The binder covers a surface where helices, strands and loops meet on a bacterial DUF1330 domain-containing protein. Small hydrophobic side chains lie there among acidic and basic ones. The binder is an antibody Fv, numbered sequentially along each chain. Its residues are marked heavy-chain or light-chain, and all others are the target's. Every structure and effect on binding here is a model's plausible estimate, and none has been measured.

Target: MKGYWIAQSDVKDEAGHALYVKAAVEYLKRQGAKTLVVYRGRYEVVEGAPRSRQLVQEFPDYETALAAYHSEEYREIRKLRADTADVDLVIVEGVAPLL

Starting design: VH: EVQLVESGGGLIQPGGSLRLSCVVSGFTSGGLEMSWIRQAPGKGLEWVSVIDHRGTTAYADSVKGRFTISRDSSQNTLYLQMNSLRAEDTAVYYCARLDGWHFAWGQGTLVTVSS VL: DIQMTQSPSPLSASVGDRVTITCQASQDVFGMINWYQQKPGKAPKLLIHDANKLEAGVPSRFSGSGSGTDFTFTISSLQPEDIATYYCQQYFFFIITFGGGTKVEIK

A model of the two together, with the target as the first chain:
Amino acid sequence: MKGYWIAQSDVKDEAGHALYVKAAVEYLKRQGAKTLVVYRGRYEVVEGAPRSRQLVQEFPDYETALAAYHSEEYREIRKLRADTADVDLVIVEGVAPLL
Amino acid sequence: EVQLVESGGGLIQPGGSLRLSCVVSGFTSGGLEMSWIRQAPGKGLEWVSVIDHRGTTAYADSVKGRFTISRDSSQNTLYLQMNSLRAEDTAVYYCARLDGWHFAWGQGTLVTVSS
Amino acid sequence: DIQMTQSPSPLSASVGDRVTITCQASQDVFGMINWYQQKPGKAPKLLIHDANKLEAGVPSRFSGSGSGTDFTFTISSLQPEDIATYYCQQYFFFIITFGGGTKVEIK
């Protein structure tokens, strides 16, 4: 079963946040993540008041997704977004793949 | 089809102010992000400013503090207020609308800043 | 800001030649690269969106490819009407950036 980071964010400082994005993309690739959804694709708000950006990253499994977030390396990377964006991030396990 | 028409360009002295307008018409399915892009004579394309559906803005370093992007409450007209103009601001200014990958351009309006 | 490095800067070729223009982003843009053609006095015209998707009405001699940070634009057989400047453009980031342009001329 795969693991997932599902994030919604509102960016307050685009130039500063770009530094986080660069570091995070490089780091997450090394952790085996695949980007399934990245902002700038077409979207529509159909209910509620979600944040303006959606991101979905897929990991080989849930434990890998958790370890990626709780690592010392990601803790340092996360500091790059502390003042540049408001982020809601949840880490979830997917369902078993169909054969 | 989305159409964009810029206006408000002209000749202005350094230090002056000018306001560009861009009227958007045609079918719009939720393209919520608008940009100003300029091209100095004989040069490449340079992004100037963007505004999204929430009113969040960003500016190129070369124009920060001097230019202000905005749009009206109907969201059909985009503006660029240009203050403290310099000779290097001389360019054709395009407005553009991004709707997913679809990036539609106007025809441009010329701004000339010279003594 | 994301830098877009485009090469070659000028390019001369003969009618019928295969023309290749490359664009390198300073970081991953997830294939959110557009390619434009611009003729003097005109607004840029979109030819290719999302790295490899041909815009409706654009001749099939135009194509695009690439992923990550490296992207390629190709004219399979250069025609006289293809004399123009070509730009790559990323739109992944809120702050949009363009390549420096490639002026294509006939020898």

At the start, light-chain CDR-L1 and CDR-L3 lie across the helical residues E14, A18, V21 and V25 and the loop from V38 to R40. Salt bridges join heavy-chain E33 to R40, heavy-chain R54 to D10, and light-chain D28 to K29. Each trial changes the parent, the best design so far.

## Trial 1: light-chain 91 and 92

Light-chain Y91->V + F92->K is predicted to bind much more weakly. In the parent, light-chain Y91 rests against R40, and light-chain F92 covers V21, V38 and Y39. The variant has no reliable placement on the target. A lysine probably suits that hydrophobic patch poorly, though the smaller valine may share the blame.

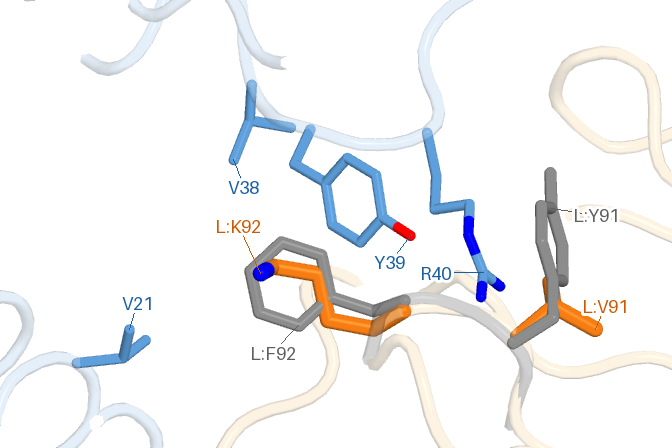
Light-chain Y91->V + F92->K near V21, V38, Y39 and R40, with old side chains gray, new ones orange and target residues blue. Each close-up shows one of several predicted models, with close polar atoms joined by dashes; the description keeps to bonds found in a majority of the models.

## Trial 2: heavy-chain 101 and light-chain 91

With heavy-chain W101->E + light-chain Y91->E, predicted binding is weaker. Heavy-chain E101 forms a salt bridge with R42, which the tryptophan only grazed. Light-chain E91 keeps the backbone hydrogen bond to R40 but loses the ring's packing, and light-chain D28 releases K29. The new charge pair apparently cannot cover these losses.

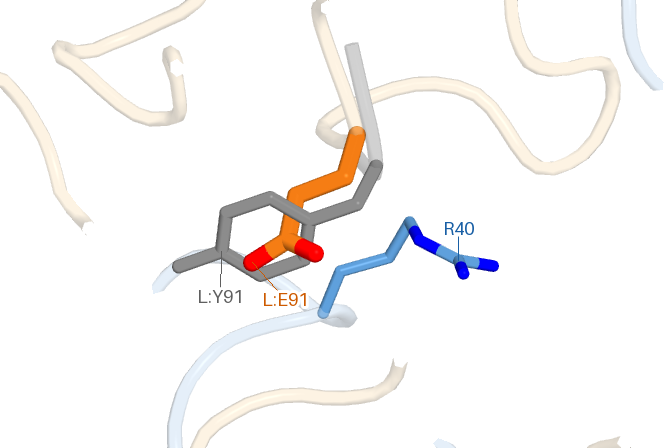
Light-chain Y91->E beside R40.

## Trial 3: heavy-chain 56 and light-chain 94

Heavy-chain T56->Y + light-chain F94->Y is predicted to bind more tightly and becomes the parent. The threonine scarcely reached V11, whereas heavy-chain Y56 lies against E14, as light-chain 94 continues to do. Heavy-chain R54 trades its salt bridge with D10 for one with E14 and hydrogen-bonds to the V11 backbone. Fuller packing around E14 may explain the gain, but the two changes are not separated.

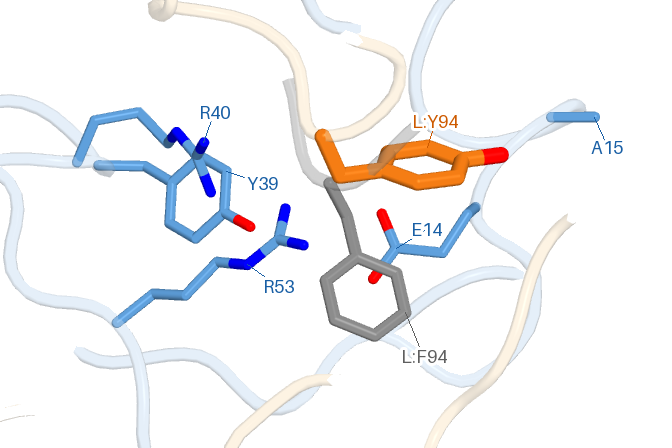
Light-chain F94->Y with E14, A15, Y39, R40 and R53.

## Trial 4: light-chain 91 and 92

Light-chain Y91->F + F92->L weakens predicted binding. Light-chain F91 retains only a glancing contact with R40, and light-chain L92 touches Y39 in place of V21 and V38. Both positions lose their backbone hydrogen bonds to R40. Hydrophobic character alone seems insufficient for this pair.

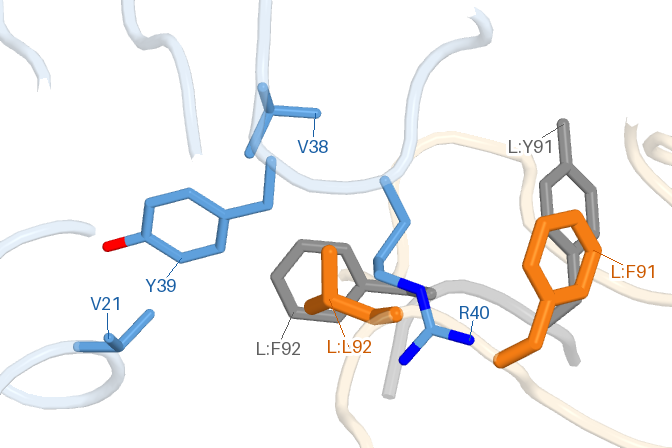
Light-chain Y91->F + F92->L among V21, V38, Y39 and R40.

## Trial 5: heavy-chain 56

Heavy-chain Y56->H is predicted to bind more weakly. The histidine leaves E14 and only brushes V11, while heavy-chain R54 loses its bonds to both. The smaller, more polar ring probably covers E14 less well and unsettles its neighbour.

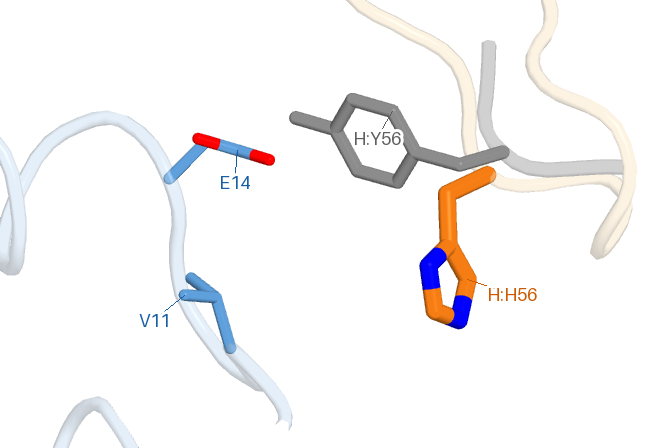
Heavy-chain Y56->H near V11 and E14.

## Trial 6: light-chain 92 and 93

Light-chain F92->Y + F93->Y leaves predicted binding about the same, so the parent stays. Light-chain Y92 keeps V38, loses V21 and moves its backbone hydrogen bond from R40 to Y39. Light-chain Y93 meets A18 as before. With both rings preserved, the added hydroxyls appear tolerated but bring no net benefit.

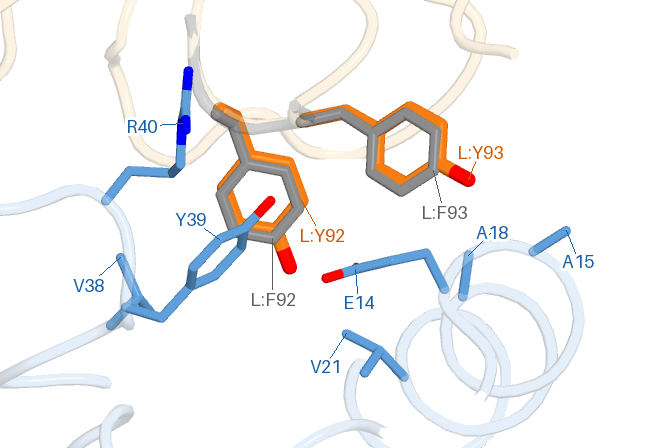
Light-chain F92->Y + F93->Y with A18, V21, V38, Y39 and R40.

## Trial 7: heavy-chain 101 and light-chain 32

Heavy-chain W101->N + light-chain M32->F tightens predicted binding, and both changes are carried forward. Light-chain M32 touched only R40, but the phenylalanine spans V38, R40 and G41. Glycine has no side chain, so a flat ring can approach the backbone closely. This is a plausible source of the gain, although it is not tested alone. Heavy-chain 101 has no lasting contact before or after.

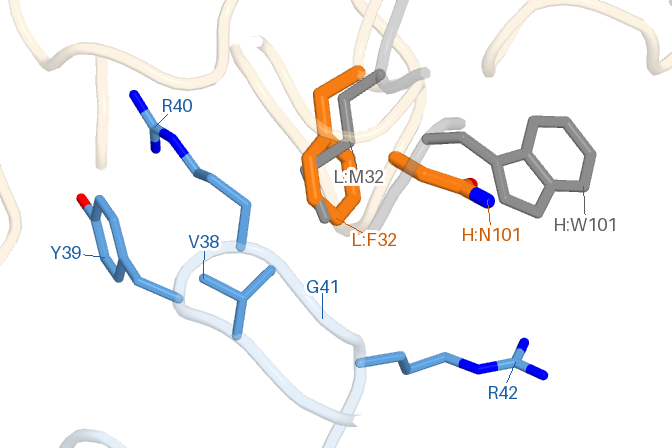
Heavy-chain W101->N + light-chain M32->F along the loop from V38 to R42.

## Trial 8: light-chain 32 and 92

Light-chain F32->I + F92->H is predicted to bind far more weakly, and the model cannot settle on a bound arrangement. The two phenylalanines together covered V21 and the stretch from V38 to G41. A branched isoleucine and a polar histidine probably cannot reproduce that broad hydrophobic surface.

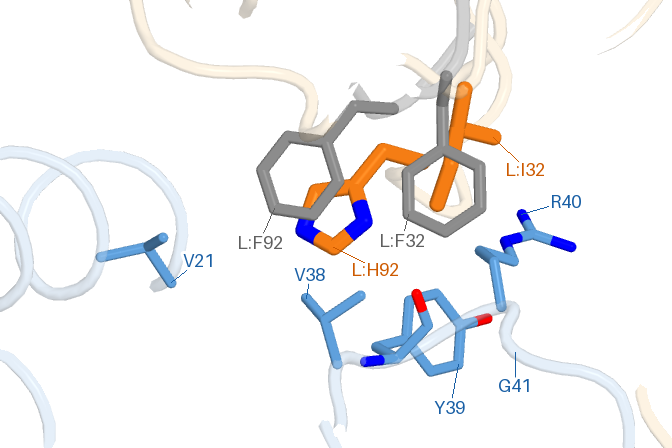
Light-chain F32->I + F92->H near V21 and V38 to G41.

## Trial 9: light-chain 33 and 93

The model predicts tighter binding for light-chain I33->L + F93->L, which becomes the parent. Light-chain 33 stays clear of the target. Light-chain L93 gives up the ring's contact with A18 and retains the backbone hydrogen bond to R40. These contacts do not explain the improvement.

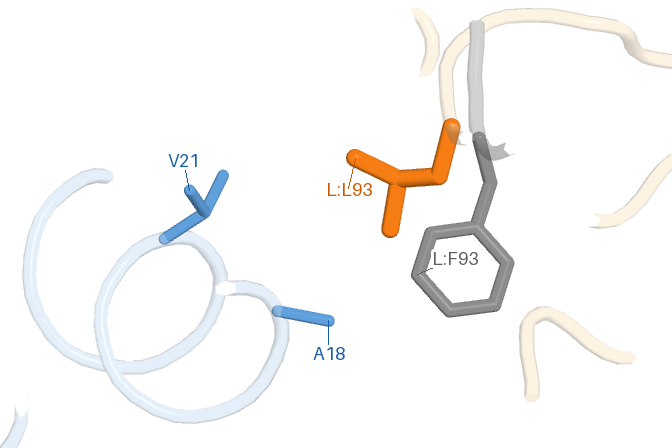
Light-chain F93->L beside A18 and V21.

## Trial 10: light-chain 30 and 92

Light-chain F30->M + F92->L is expected to bind much more weakly. Both new side chains find hydrophobic partners, including V25, but neither holds V38 as the rings did. The binder shifts, and light-chain F32 comes off R40. This suggests that aromatic packing around V38 helps position the light chain.

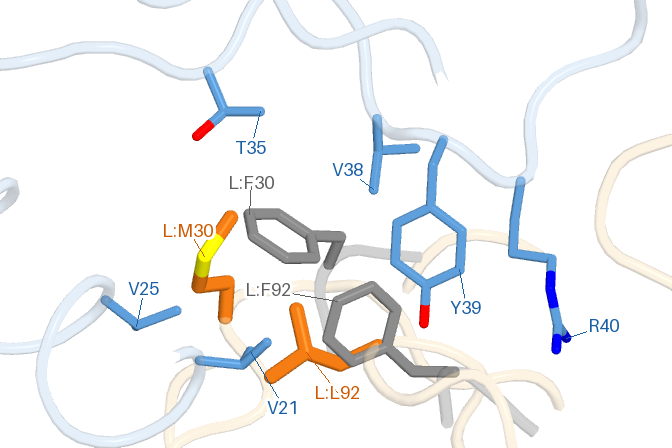
Light-chain F30->M + F92->L among V21, V25, T35, V38, Y39 and R40.

## Trial 11: heavy-chain 54 and light-chain 93

After heavy-chain R54->K + light-chain L93->Q, predicted binding is essentially unchanged, and neither change is kept. Heavy-chain K54 pairs with D10, giving up the arginine's bonds to V11 and E14 along with its unfavorable closeness to R53. These effects may cancel. Light-chain Q93 preserves the backbone hydrogen bond to R40, which needs no particular side chain.

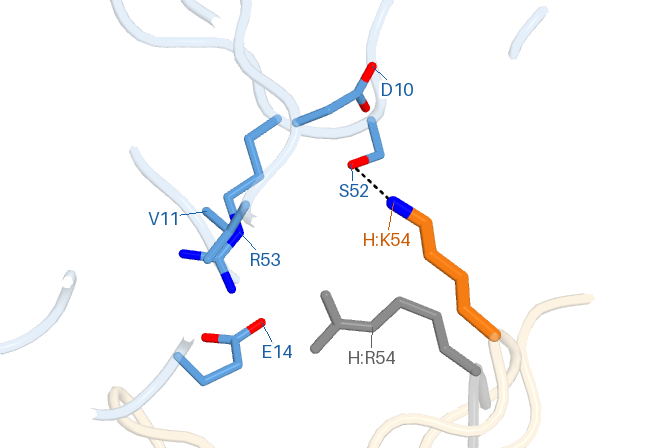
Heavy-chain R54->K with D10, V11, E14, S52 and R53.

## Trial 12: heavy-chain 56

Heavy-chain Y56->R is predicted to bind much more weakly. Arginine might seem a natural partner for E14, yet it forms no salt bridge and instead hydrogen-bonds to the V11 backbone. The packing on E14 disappears, and heavy-chain R54 loses both V11 and E14. The two arginines may compete for one site.

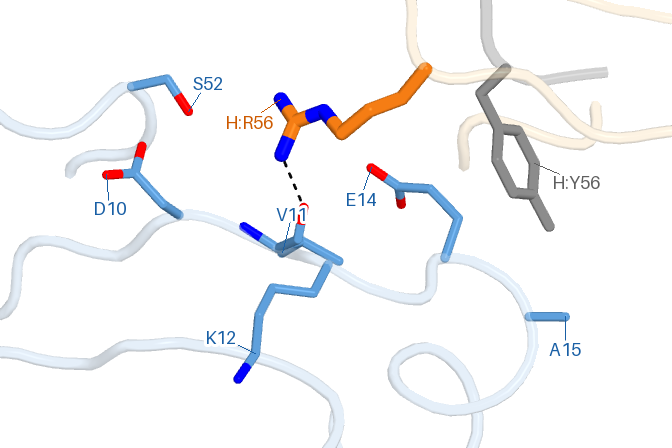
Heavy-chain Y56->R near D10, V11, K12 and E14.

## Trial 13: heavy-chain 56

Heavy-chain Y56->F makes little difference to predicted binding, so the tyrosine stays. Phenylalanine lies against E14 just as tyrosine does. Taken with histidine and arginine, this suggests that the six-membered ring matters and the hydroxyl is dispensable.

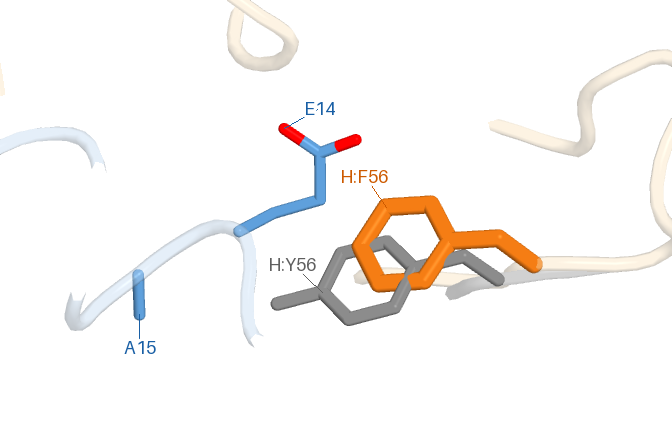
Heavy-chain Y56->F beside E14 and A15.

## Trial 14: heavy-chain 33 and light-chain 30

Predicted binding is far weaker with heavy-chain E33->D + light-chain F30->T. The aspartate, one carbon shorter, loses the salt bridge to R40, and the threonine loses the ring's contacts with V25, T35 and V38. The binder moves and gains contacts with Y43, which apparently do not compensate. Lost reach at either position could be responsible.

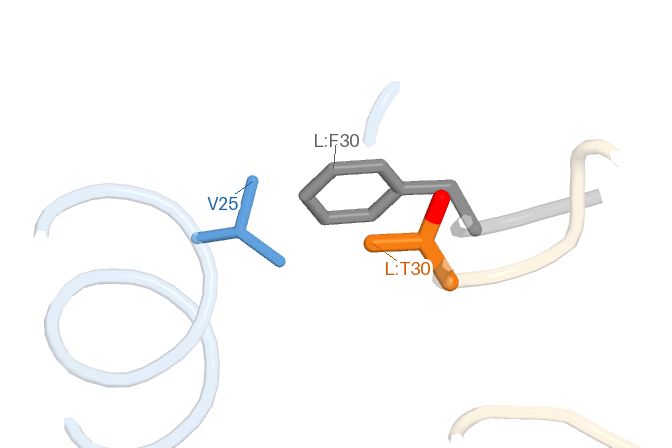
Light-chain F30->T near V25, with the old binder overlaid on the new pose.

## Trial 15: heavy-chain 52

Heavy-chain D52->N is predicted to bind more tightly and becomes the parent. The aspartate sat close to the like charge of E14. Asparagine is similar in size but neutral, and its amide can donate hydrogen bonds, here to E14 and the V11 backbone. Replacing repulsion with bonding probably explains the gain. Heavy-chain R54 releases those two residues, while heavy-chain E33 adds a salt bridge to R53 despite approaching E14.

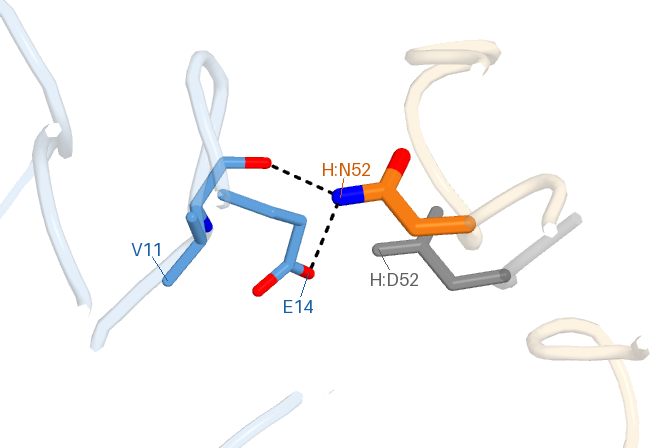
Heavy-chain D52->N with V11 and E14, the old binder overlaid on the new pose.

## Trial 16: heavy-chain 33 and 52

Heavy-chain E33->I + N52->R greatly weakens predicted binding. Isoleucine cannot form the salt bridges to R40 and R53. Heavy-chain R52 keeps the bond to the V11 backbone but loses E14, and the binder shifts. The missing acid and the bulkier neighbour may both disrupt this polar network.

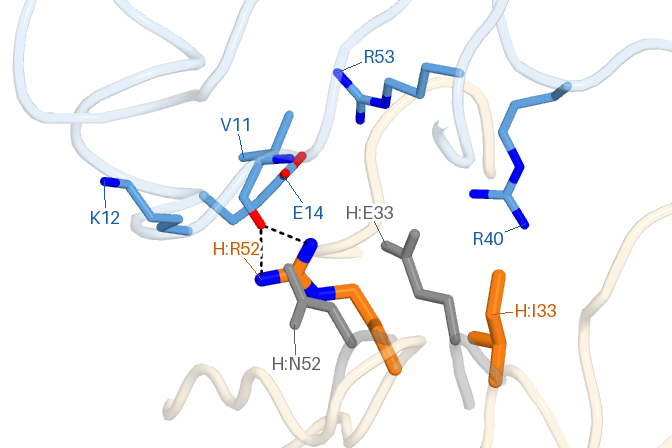
Heavy-chain E33->I + N52->R among V11, K12, E14, R40 and R53.

## Trial 17: heavy-chain 98 and light-chain 94

Heavy-chain L98->T + light-chain Y94->D is predicted to bind more weakly. The threonine loses most of the leucine's contact with R40. Light-chain D94 gains salt bridges to R40 and R53, but it sits near the like charge of E14 and no longer covers A15. Heavy-chain E33 also loses R53, so the new acid may partly displace an existing partner.

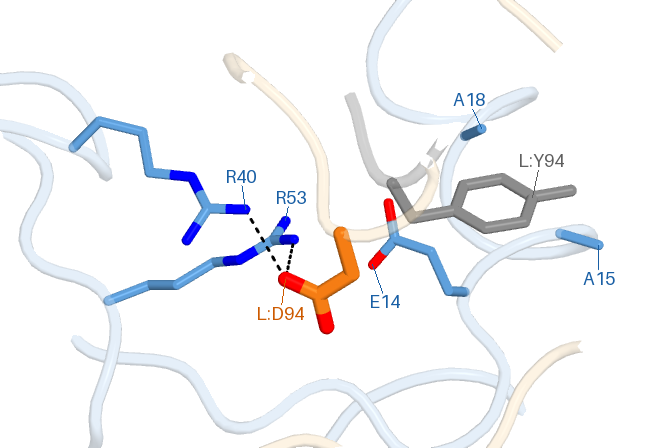
Light-chain Y94->D with E14, A15, R40 and R53.

## The final design

The best design is the one from trial 15, predicted to bind much more tightly than the start through a confidently modelled interface. It carries heavy-chain D52->N + T56->Y + W101->N and light-chain M32->F + I33->L + F93->L + F94->Y.

Final design: VH: EVQLVESGGGLIQPGGSLRLSCVVSGFTSGGLEMSWIRQAPGKGLEWVSVINHRGYTAYADSVKGRFTISRDSSQNTLYLQMNSLRAEDTAVYYCARLDGNHFAWGQGTLVTVSS VL: DIQMTQSPSPLSASVGDRVTITCQASQDVFGFLNWYQQKPGKAPKLLIHDANKLEAGVPSRFSGSGSGTDFTFTISSLQPEDIATYYCQQYFLYIITFGGGTKVEIK

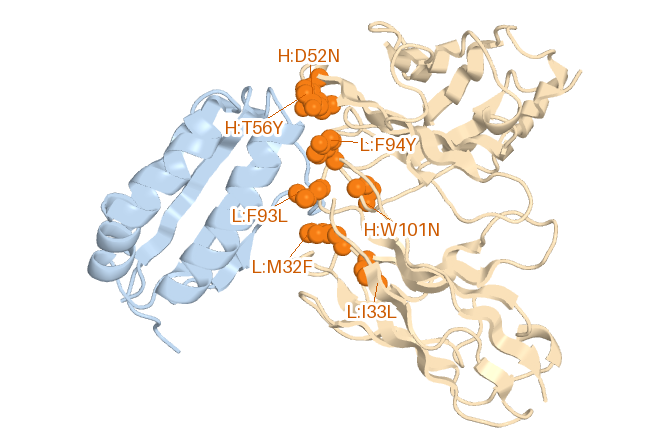
The final complex, with the target pale blue, the binder pale orange and side chains that differ from the start as orange spheres.

## What the target wants

The predictions favor aromatic rings at light-chain 30, 32 and 92, covering V21, V25, T35 and the loop from V38 to G41. Around R40 they favor light-chain Y91, heavy-chain L98 and the long acidic side chain of heavy-chain E33, which also reaches R53. These preferences come from paired changes, so each position's share is uncertain. Light-chain 93 bonds through its backbone and appears more tolerant.

The clearest evidence lies around E14, where single changes favor neutral asparagine at heavy-chain 52 and tyrosine or phenylalanine at heavy-chain 56. Light-chain Y94 adds packing there, and a basic residue at heavy-chain 54 can pair with D10.

The predictions argue against placing an acid at heavy-chain 52 or light-chain 94 beside E14, shortening heavy-chain E33, or replacing the rings around V38 with aliphatic or strongly polar side chains. They also discourage trading a well-packed ring for a charge, even when an opposite charge lies nearby.